# Editing an antibody Fv against a CSD domain-containing protein

Target, a CSD domain-containing protein or one domain of it: MIKGTCKWFNATKGYGFIAVEGEDDVFVHISEVQKCGITLEEGAVVTFEKQVGNNGKQSACNLALAE

Starting Fv: VH: EVQLVQSGAEVKKPGSSVKVSCKASGGTLDRYTFSWVRQAPGQGLEWMGVIIFYFGATNYAQKFQGRVTITADESTSTAYMELSSLRSEDTAVYYCARSDEFALNIVYWGQGTLVTVSS VL: NFMLTQPHSVSESPGKTVTISCTRSSGSITSGLFQWYQQRPGSAPTTVIYENTKRMSGVPDRFSGSIDSSSNSASLTISGLKTEDEADYYCQSADLVKYFNVFGGGTKLTVL

The two are predicted to dock like this:
């Protein structure tokens, strides 16, 4: 479980990025945001897991807002 | 300027398969999606499926599920669409198309590849 | 899944304005962005409008796109019609959650 901060999210384009201290930004798609029923905005602190696609690219899944 | 260059026209028999290539200029594929869209003679545009590089996923229109496979070779910046169990109604021009960066839209079009299925 | 419905054909005189509609059957029009393509006979489609309202490079400013939530539709408006605008026009949008694209059925524009 990884903790990060939403760098930006564009709900109309359907994606954004989560900043993780000491790591590259992590791609997040609107489908994952909608699964957890949250509104993801710049500065939101989240916990998530990395999933690996069939081409080896990583993205966020199992998102939750953190306190 | 983005250029998508597709392989040449093909004539196929019913029951066979076709594999169409689409080479993208400018190198990397990893920030884009590539869709395949076909157009039968006198008909409209029909979306077949997509490969989503920045997400590592593929998705296919239900009509083509089980007959279409979309792949790519990132080392050659080339996307592929293979359609199996061809029928005469699969005669169409097949287009590849690319999204904007990190989008799911269709913005840049290849020149098209005519596939004719006849006995 | 949703469908995009366009009129089969529209016609108008040179110099006039035409609007081509693209109505989304279910779910909100604002759930995805719309593109518009022009296709002349024997040619591949080319994009004229992307992201609802943005013109592709080289597309004249007489082409414009818009969204109307009350009718749940997108529109392509072409003012100052020229005979070279005679073509088929398609709208497209995507389902961003389920990863699929939908095309409208296409509209044949005749410039009389």
């Amino acid at each position: 479980m990884i903790k990060g901060t939403c760098k930006w999210f564009n709900a109309t384009k359907g994606y954004g990025f989560i900043a993780v201290e000491g790591e590259d930004d992590v791609f997040v798609h609107i489908s994952e945001v909608q699964k957890c029923g949250i509104t993801l905005e710049e500065g939101a602190v989240v916990t998530f897991e990395k999933q690996v696609g069939n081409n080896g690219k990583q993205s966020a899944c199992n998102l939750a807002l953190a306190e | 300027e983005v250029q998508l260059v597709q392989s040449g026209a093909e004539v196929k028999k019913p029951g066979s398969s076709v594999k169409v290539s689409c080479k993208a200029s400018g190198g990397t594929l990893d920030r884009y999606t590539f869709s395949w869209v076909r157009q039968a003679p006198g008909q409209g545009l029909e979306w077949m499926g997509v490969i989503i590089f920045y997400f590592g996923a593929t998705n296919y229109a239900q009509k083509f599920q089980g007959r279409v496979t979309i792949t790519a070779d990132e080392s050659t910046s080339t996307a592929y669409m293979e359609l199996s169990s061809l029928r005469s109604e699969d005669t169409a021009v097949y287009y590849c198309a690319r999204s904007d960066e990190f989008a799911l839209n269709i913005v840049y079009w290849g020149q098209g590849t005519l596939v004719t299925v006849s006995s | 899944n949703f469908m995009l419905t366009q009129p089969h054909s529209v016609s108008e005189s040179p110099g006039k304005t035409v609007t081509i509609s693209c109505t989304r059957s279910s779910g909100s029009i604002t759930s995805g962005l719309f593109q518009w393509y022009q296709q002349r006979p024997g040619s591949a489609p080319t994009t004229v409008i992307y992201e609802n309202t943005k013109r592709m490079s080289g597309v004249p400013d007489r082409f414009s796109g818009s969204i109307d939530s009350s009718s749940n539709s997108a529109s392509l408006t072409i003012s100052g019609l020229k005979t070279e605008d005679e073509a088929d026009y398609y709208c497209q949008s995507a389902d961003l959650v389920k990863y699929f694209n939908v095309f409208g059925g296409g509209t044949k524009l005749t410039v009389l």

The site centred on the target's aromatic strand residues Y15, F17 and F27, covered by heavy F102. CDR-H2 reached target F27, N55 and S59, while the light chain met target loop residues T12 and K13, along with H29 and S31. Numbering is sequential along each chain. All structures and binding outcomes here were predicted by computation, and none was measured.

## Heavy Y54L + light L96D

Heavy Y54L + light L96D was expected to be a weaker binder than the starting Fv, which remained the reference. Heavy Y54 had rested on target F27, and light L96 had grazed target A11–G14, H29 and I30. The design could not be placed reliably, so neither edit could be singled out.

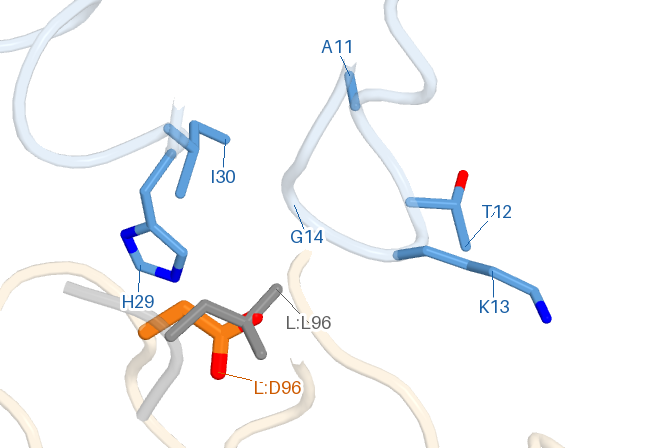
Light L96D, with the old side chain gray, the new one orange and target A11–G14, H29 and I30 blue. Each close-up shows one of several predicted models, with close polar atoms joined by dashes; the text follows the consensus of the predictions, so the two can differ.

## Heavy F102L

Heavy F102L, in CDR-H3, gave a predicted weaker binder and was dropped. The ring had lain against target Y15, F17 and F27, but no dependable pose emerged to show what leucine did there.

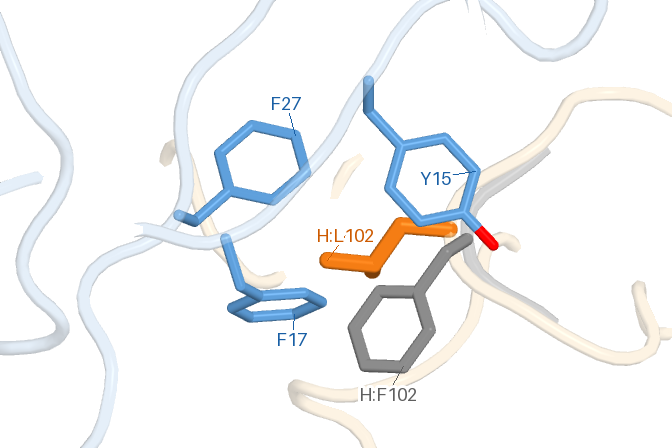
Heavy F102L beside target Y15, F17 and F27.

## Heavy A57K + heavy F102L

With heavy A57K + F102L, expected binding was about unchanged, and the reference stayed. Heavy L102 covered the same aromatics and added a backbone hydrogen bond to target Y15, while heavy E101 gained a salt bridge with target K13. Heavy A57 had skimmed target N54, and lysine found no lasting partner. Why leucine fared better in this pairing was unclear.

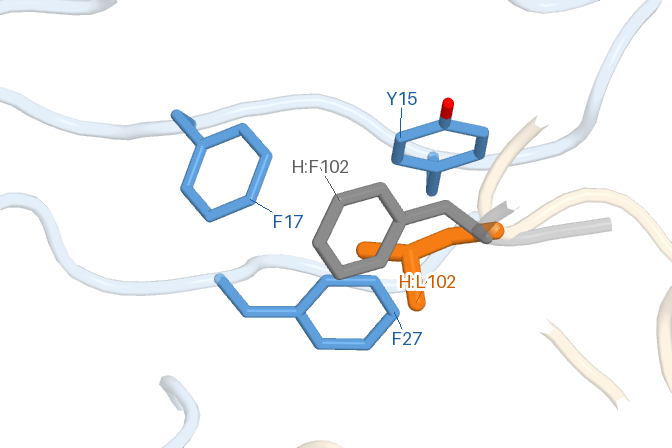
Heavy F102L with target Y15, F17 and F27.

## Light L96F

A weaker binder was expected from light L96F, in CDR-L3, and it was not kept. Leucine had sat loosely by target A11–G14, H29 and I30, whereas phenylalanine left the pose uncertain. The ring may have been too bulky for that space.

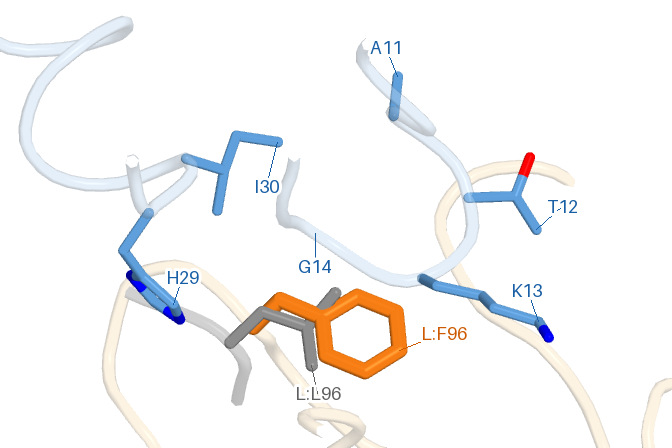
Light L96F near target A11–G14, H29 and I30.

## Light L33Y + light L96V

Light L33Y + L96V was expected to be a stronger binder and became the reference. In CDR-L1, light Y33 kept leucine's contact with target T12 and also reached K13. Light V96 settled against target K13 and G14, with a backbone hydrogen bond to H29. Light V97 gained target I30, although light Y99 lost its hydrogen bond to target S31. A longer ring and a shorter aliphatic side chain plausibly fitted the target loop better, but their contributions were not separated.

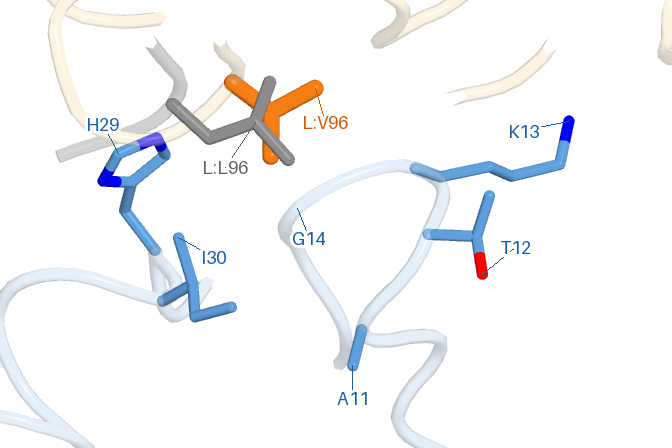
Light L96V among target A11–G14, H29 and I30.

## Light Y99R

Light Y99R, in CDR-L3, left predicted binding much the same and was not adopted. Arginine lay against target H29 as tyrosine had, without the hydrogen bond, suggesting that this bond mattered little.

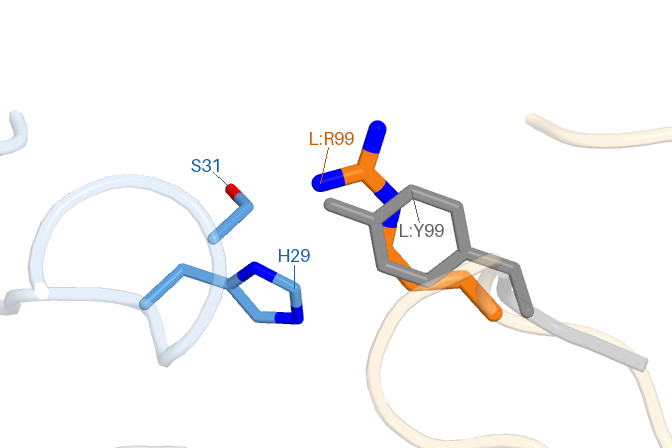
Light Y99R beside target H29 and S31.

## Heavy F53P

Heavy F53P, in CDR-H2, was expected to be a far stronger binder and was carried forward. In the reference, phenylalanine had only brushed target N55 and K57. Now heavy P53 and Y54 made backbone hydrogen bonds to target N55, and heavy Y54 and F55 leaned on target K57. In exchange, heavy Y54 left target F27 and light Y99 loosened from target H29. Proline restricts the backbone and may have held the loop in a shape suited to this edge of the site.

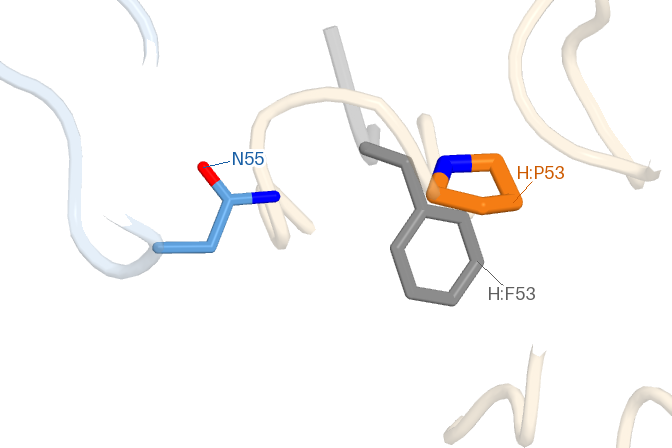
Heavy F53P next to target N55.

## Heavy F55V + light G32A

Heavy F55V + light G32A was set aside as a predicted weaker binder. Heavy F55 had spanned target F27, K57 and S59, but valine reached only F27. Heavy Y54 also lost target N55 and K57. Light A32, like glycine before it, hardly met target T12, so the contacts pointed to CDR-H2 without isolating the cause.

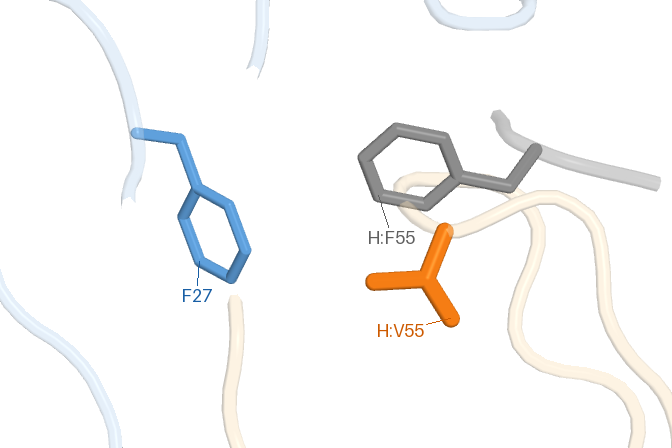
Heavy F55V by target F27, with the old binder laid onto the new pose.

## Light G32T + light V96D

A far weaker binder was predicted for light G32T + V96D, and the reference held. Light G32 had been marginal to target T12, while light V96 had nestled against target K13 and G14. No trustworthy pose resulted. Burying aspartate's charge could have been costly, though threonine may also have contributed.

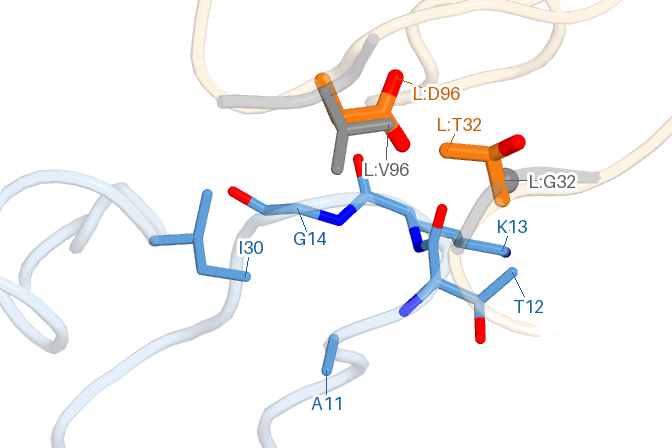
Light V96D + G32T laid onto the earlier design's pose, near target A11–G14 and I30.

## Heavy F55I + light G32A

Heavy F55I + light G32A was expected to be a far weaker binder and was discarded. Isoleucine kept target F27 and bonded backbone to backbone with target N54, but gave up K57 and S59, perhaps for lack of the ring's reach. Light A32 stayed peripheral, and light Y33 lost a hydrogen bond to target N10.

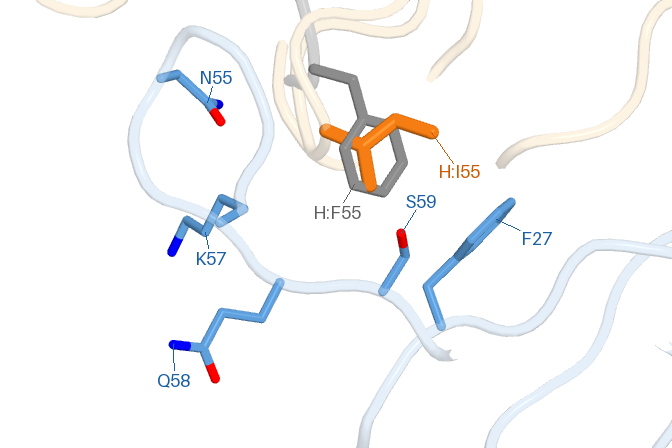
Heavy F55I with target F27, N55 and K57–S59.

## Heavy Y54I + heavy F55L

For heavy Y54I + F55L, the prediction was a much weaker binder, leaving the reference in place. Both aliphatic side chains gathered on target F27, abandoning the contacts with target N55, K57 and S59. Light Y99 regained target H29, apparently too little to compensate.

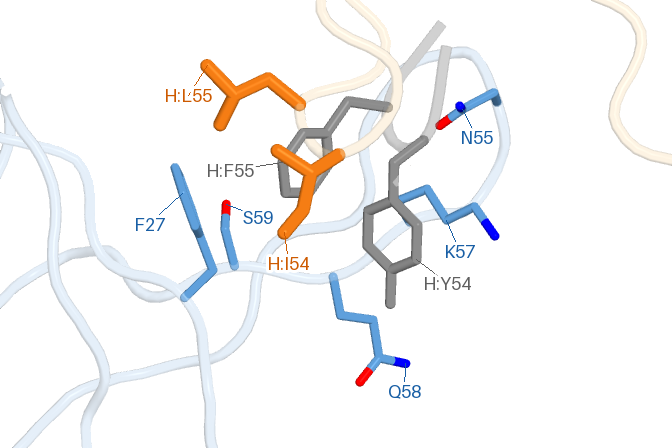
Heavy Y54I + F55L facing target F27, N55 and K57–S59.

## Light Y99R with heavy P53 present

On this reference, light Y99R was expected to be a comparable binder and was not retained. Arginine rested on target H29, which tyrosine now scarcely reached, but the added contact brought no evident benefit.

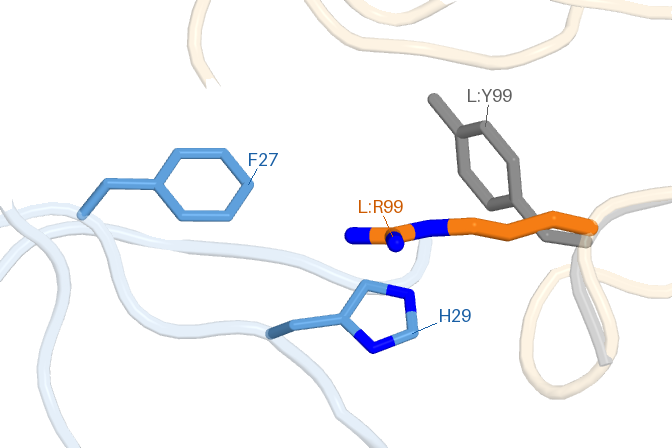
Light Y99R near target F27 and H29.

## Heavy A103D + light T30S + light E51R + light V97I

Heavy A103D + light T30S + light E51R + light V97I produced a predicted far weaker binder and went no further. Heavy A103 and light T30 had been at the fringe, light V97 had contacted target helix residues I30 and Q34, and light E51 had formed a salt bridge with target K13. Arginine could have repelled that lysine, but with several edits and no reliable pose, the cause stayed open.

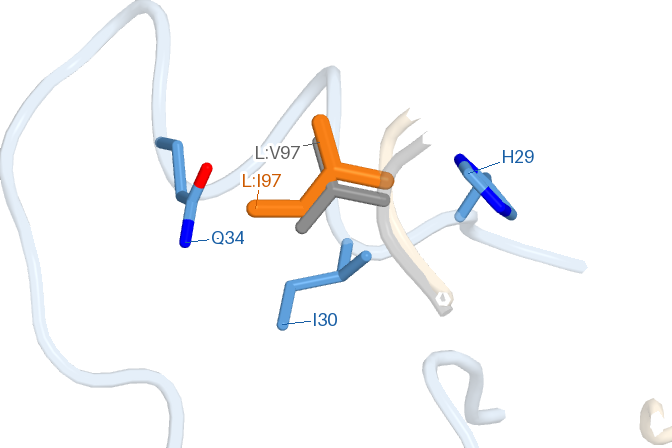
Light V97I beside target H29, I30 and Q34.

## Heavy Y54F

Heavy Y54F was expected to be a far weaker binder and was not kept. Without its hydroxyl, the residue traded target N55 and K57 for F27, and heavy F55 lost target K57 too. The lost hydrogen bond involved backbone, so the hydroxyl may have acted indirectly, by positioning the ring and loop.

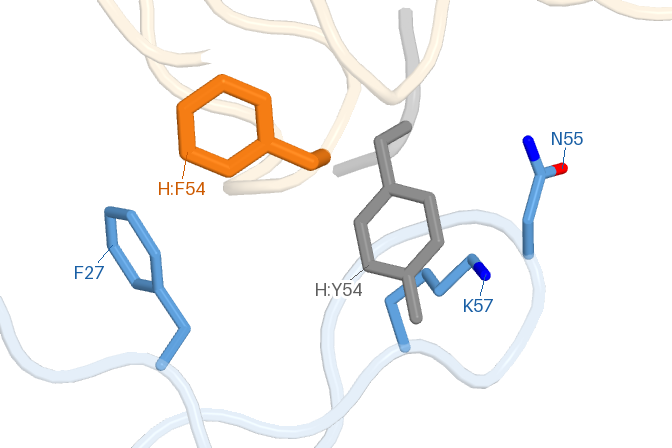
Heavy Y54F with target F27, N55 and K57.

## Heavy Y54E + heavy F102L

Combining heavy Y54E + F102L gave a predicted far weaker binder, so the reference stood. The pose shifted: heavy E54 hydrogen-bonded to target N54 and N55 but left K57, and heavy L102 exchanged target Y15 and F17 for H29 while keeping F27. Heavy F55 lost target F27 and K57, which heavy R31 picked up. The new polar contacts seemingly could not replace the aromatic packing.

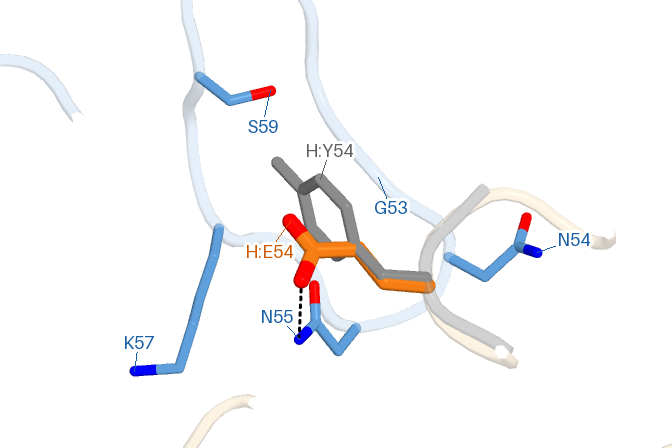
Heavy Y54E near target G53–N55, K57 and S59, with the old binder laid onto the new pose.

## Heavy Y54M

A much weaker binder was expected from heavy Y54M, and it was dropped. Methionine moved to target F27, and neither it nor heavy F55 held target K57. Heavy D30 gained a salt bridge with that lysine, which apparently did not substitute for rings lying along its side chain.

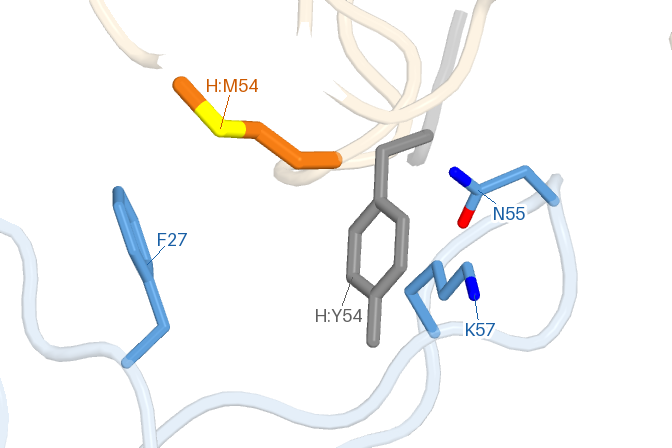
Heavy Y54M beside target F27, N55 and K57.

## Heavy F55V + heavy E101D + heavy N105D + light Y99R

Heavy F55V + heavy E101D + heavy N105D + light Y99R was expected to be a stronger binder and became the reference. In CDR-H3, heavy E101 had only grazed target Y15 and heavy N105 had lacked a stable partner. Both aspartates formed salt bridges with target K13, and heavy A103 closed against it. Heavy V55 reached only target F27, but this time heavy Y54 kept target K57 while adding F27. Light R99 lay against target H29 and hydrogen-bonded to it. The added negative charge around target K13 was a plausible source of the gain, although no design isolated it.

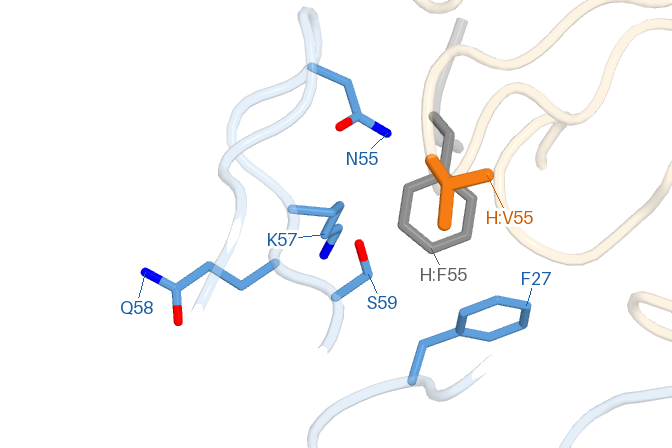
Heavy F55V with target F27, N55 and K57–S59.

## The resulting design and the target's preferences

The best design carried heavy F53P + F55V + E101D + N105D and light L33Y + L96V + Y99R, and was expected to be a far stronger binder than the start.

Final Fv: VH: EVQLVQSGAEVKKPGSSVKVSCKASGGTLDRYTFSWVRQAPGQGLEWMGVIIPYVGATNYAQKFQGRVTITADESTSTAYMELSSLRSEDTAVYYCARSDDFALDIVYWGQGTLVTVSS VL: NFMLTQPHSVSESPGKTVTISCTRSSGSITSGYFQWYQQRPGSAPTTVIYENTKRMSGVPDRFSGSIDSSSNSASLTISGLKTEDEADYYCQSADVVKRFNVFGGGTKLTVL

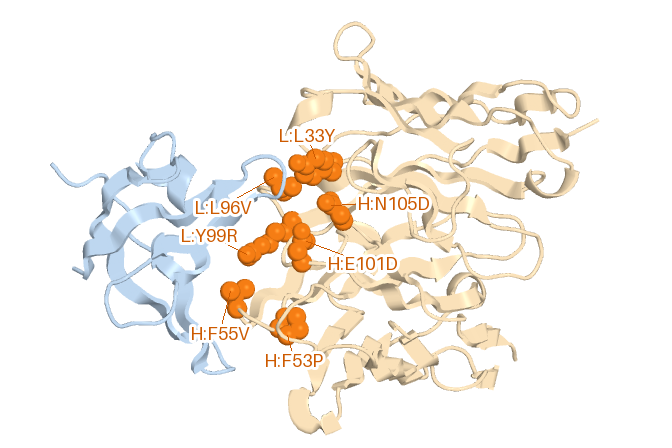
The whole final complex, with the target pale blue, the binder pale orange and side chains changed from the start as orange spheres.

The predictions favored proline at heavy 53 and tyrosine at heavy 54, holding CDR-H2 against the target's N55–K57 edge. These had the clearest support from single edits. Phenylalanine at heavy 102 suited target Y15, F17 and F27, though leucine was tolerated alongside heavy A57K. On evidence from combined edits, target K13 was best surrounded by acids at heavy 101, heavy 105 and light 51, with tyrosine at light 33 and a compact valine at light 96. Light V97 covered the target helix, and light 99 accepted tyrosine or arginine.

The predictions argued against replacing heavy Y54, even with phenylalanine, and against a bulky ring at light 96. Less directly, they disfavored aspartate at light 96 and a positive charge at light 51. An aliphatic residue at heavy 55 depended on context, faring well only in the design that also carried the CDR-H3 aspartates and light R99.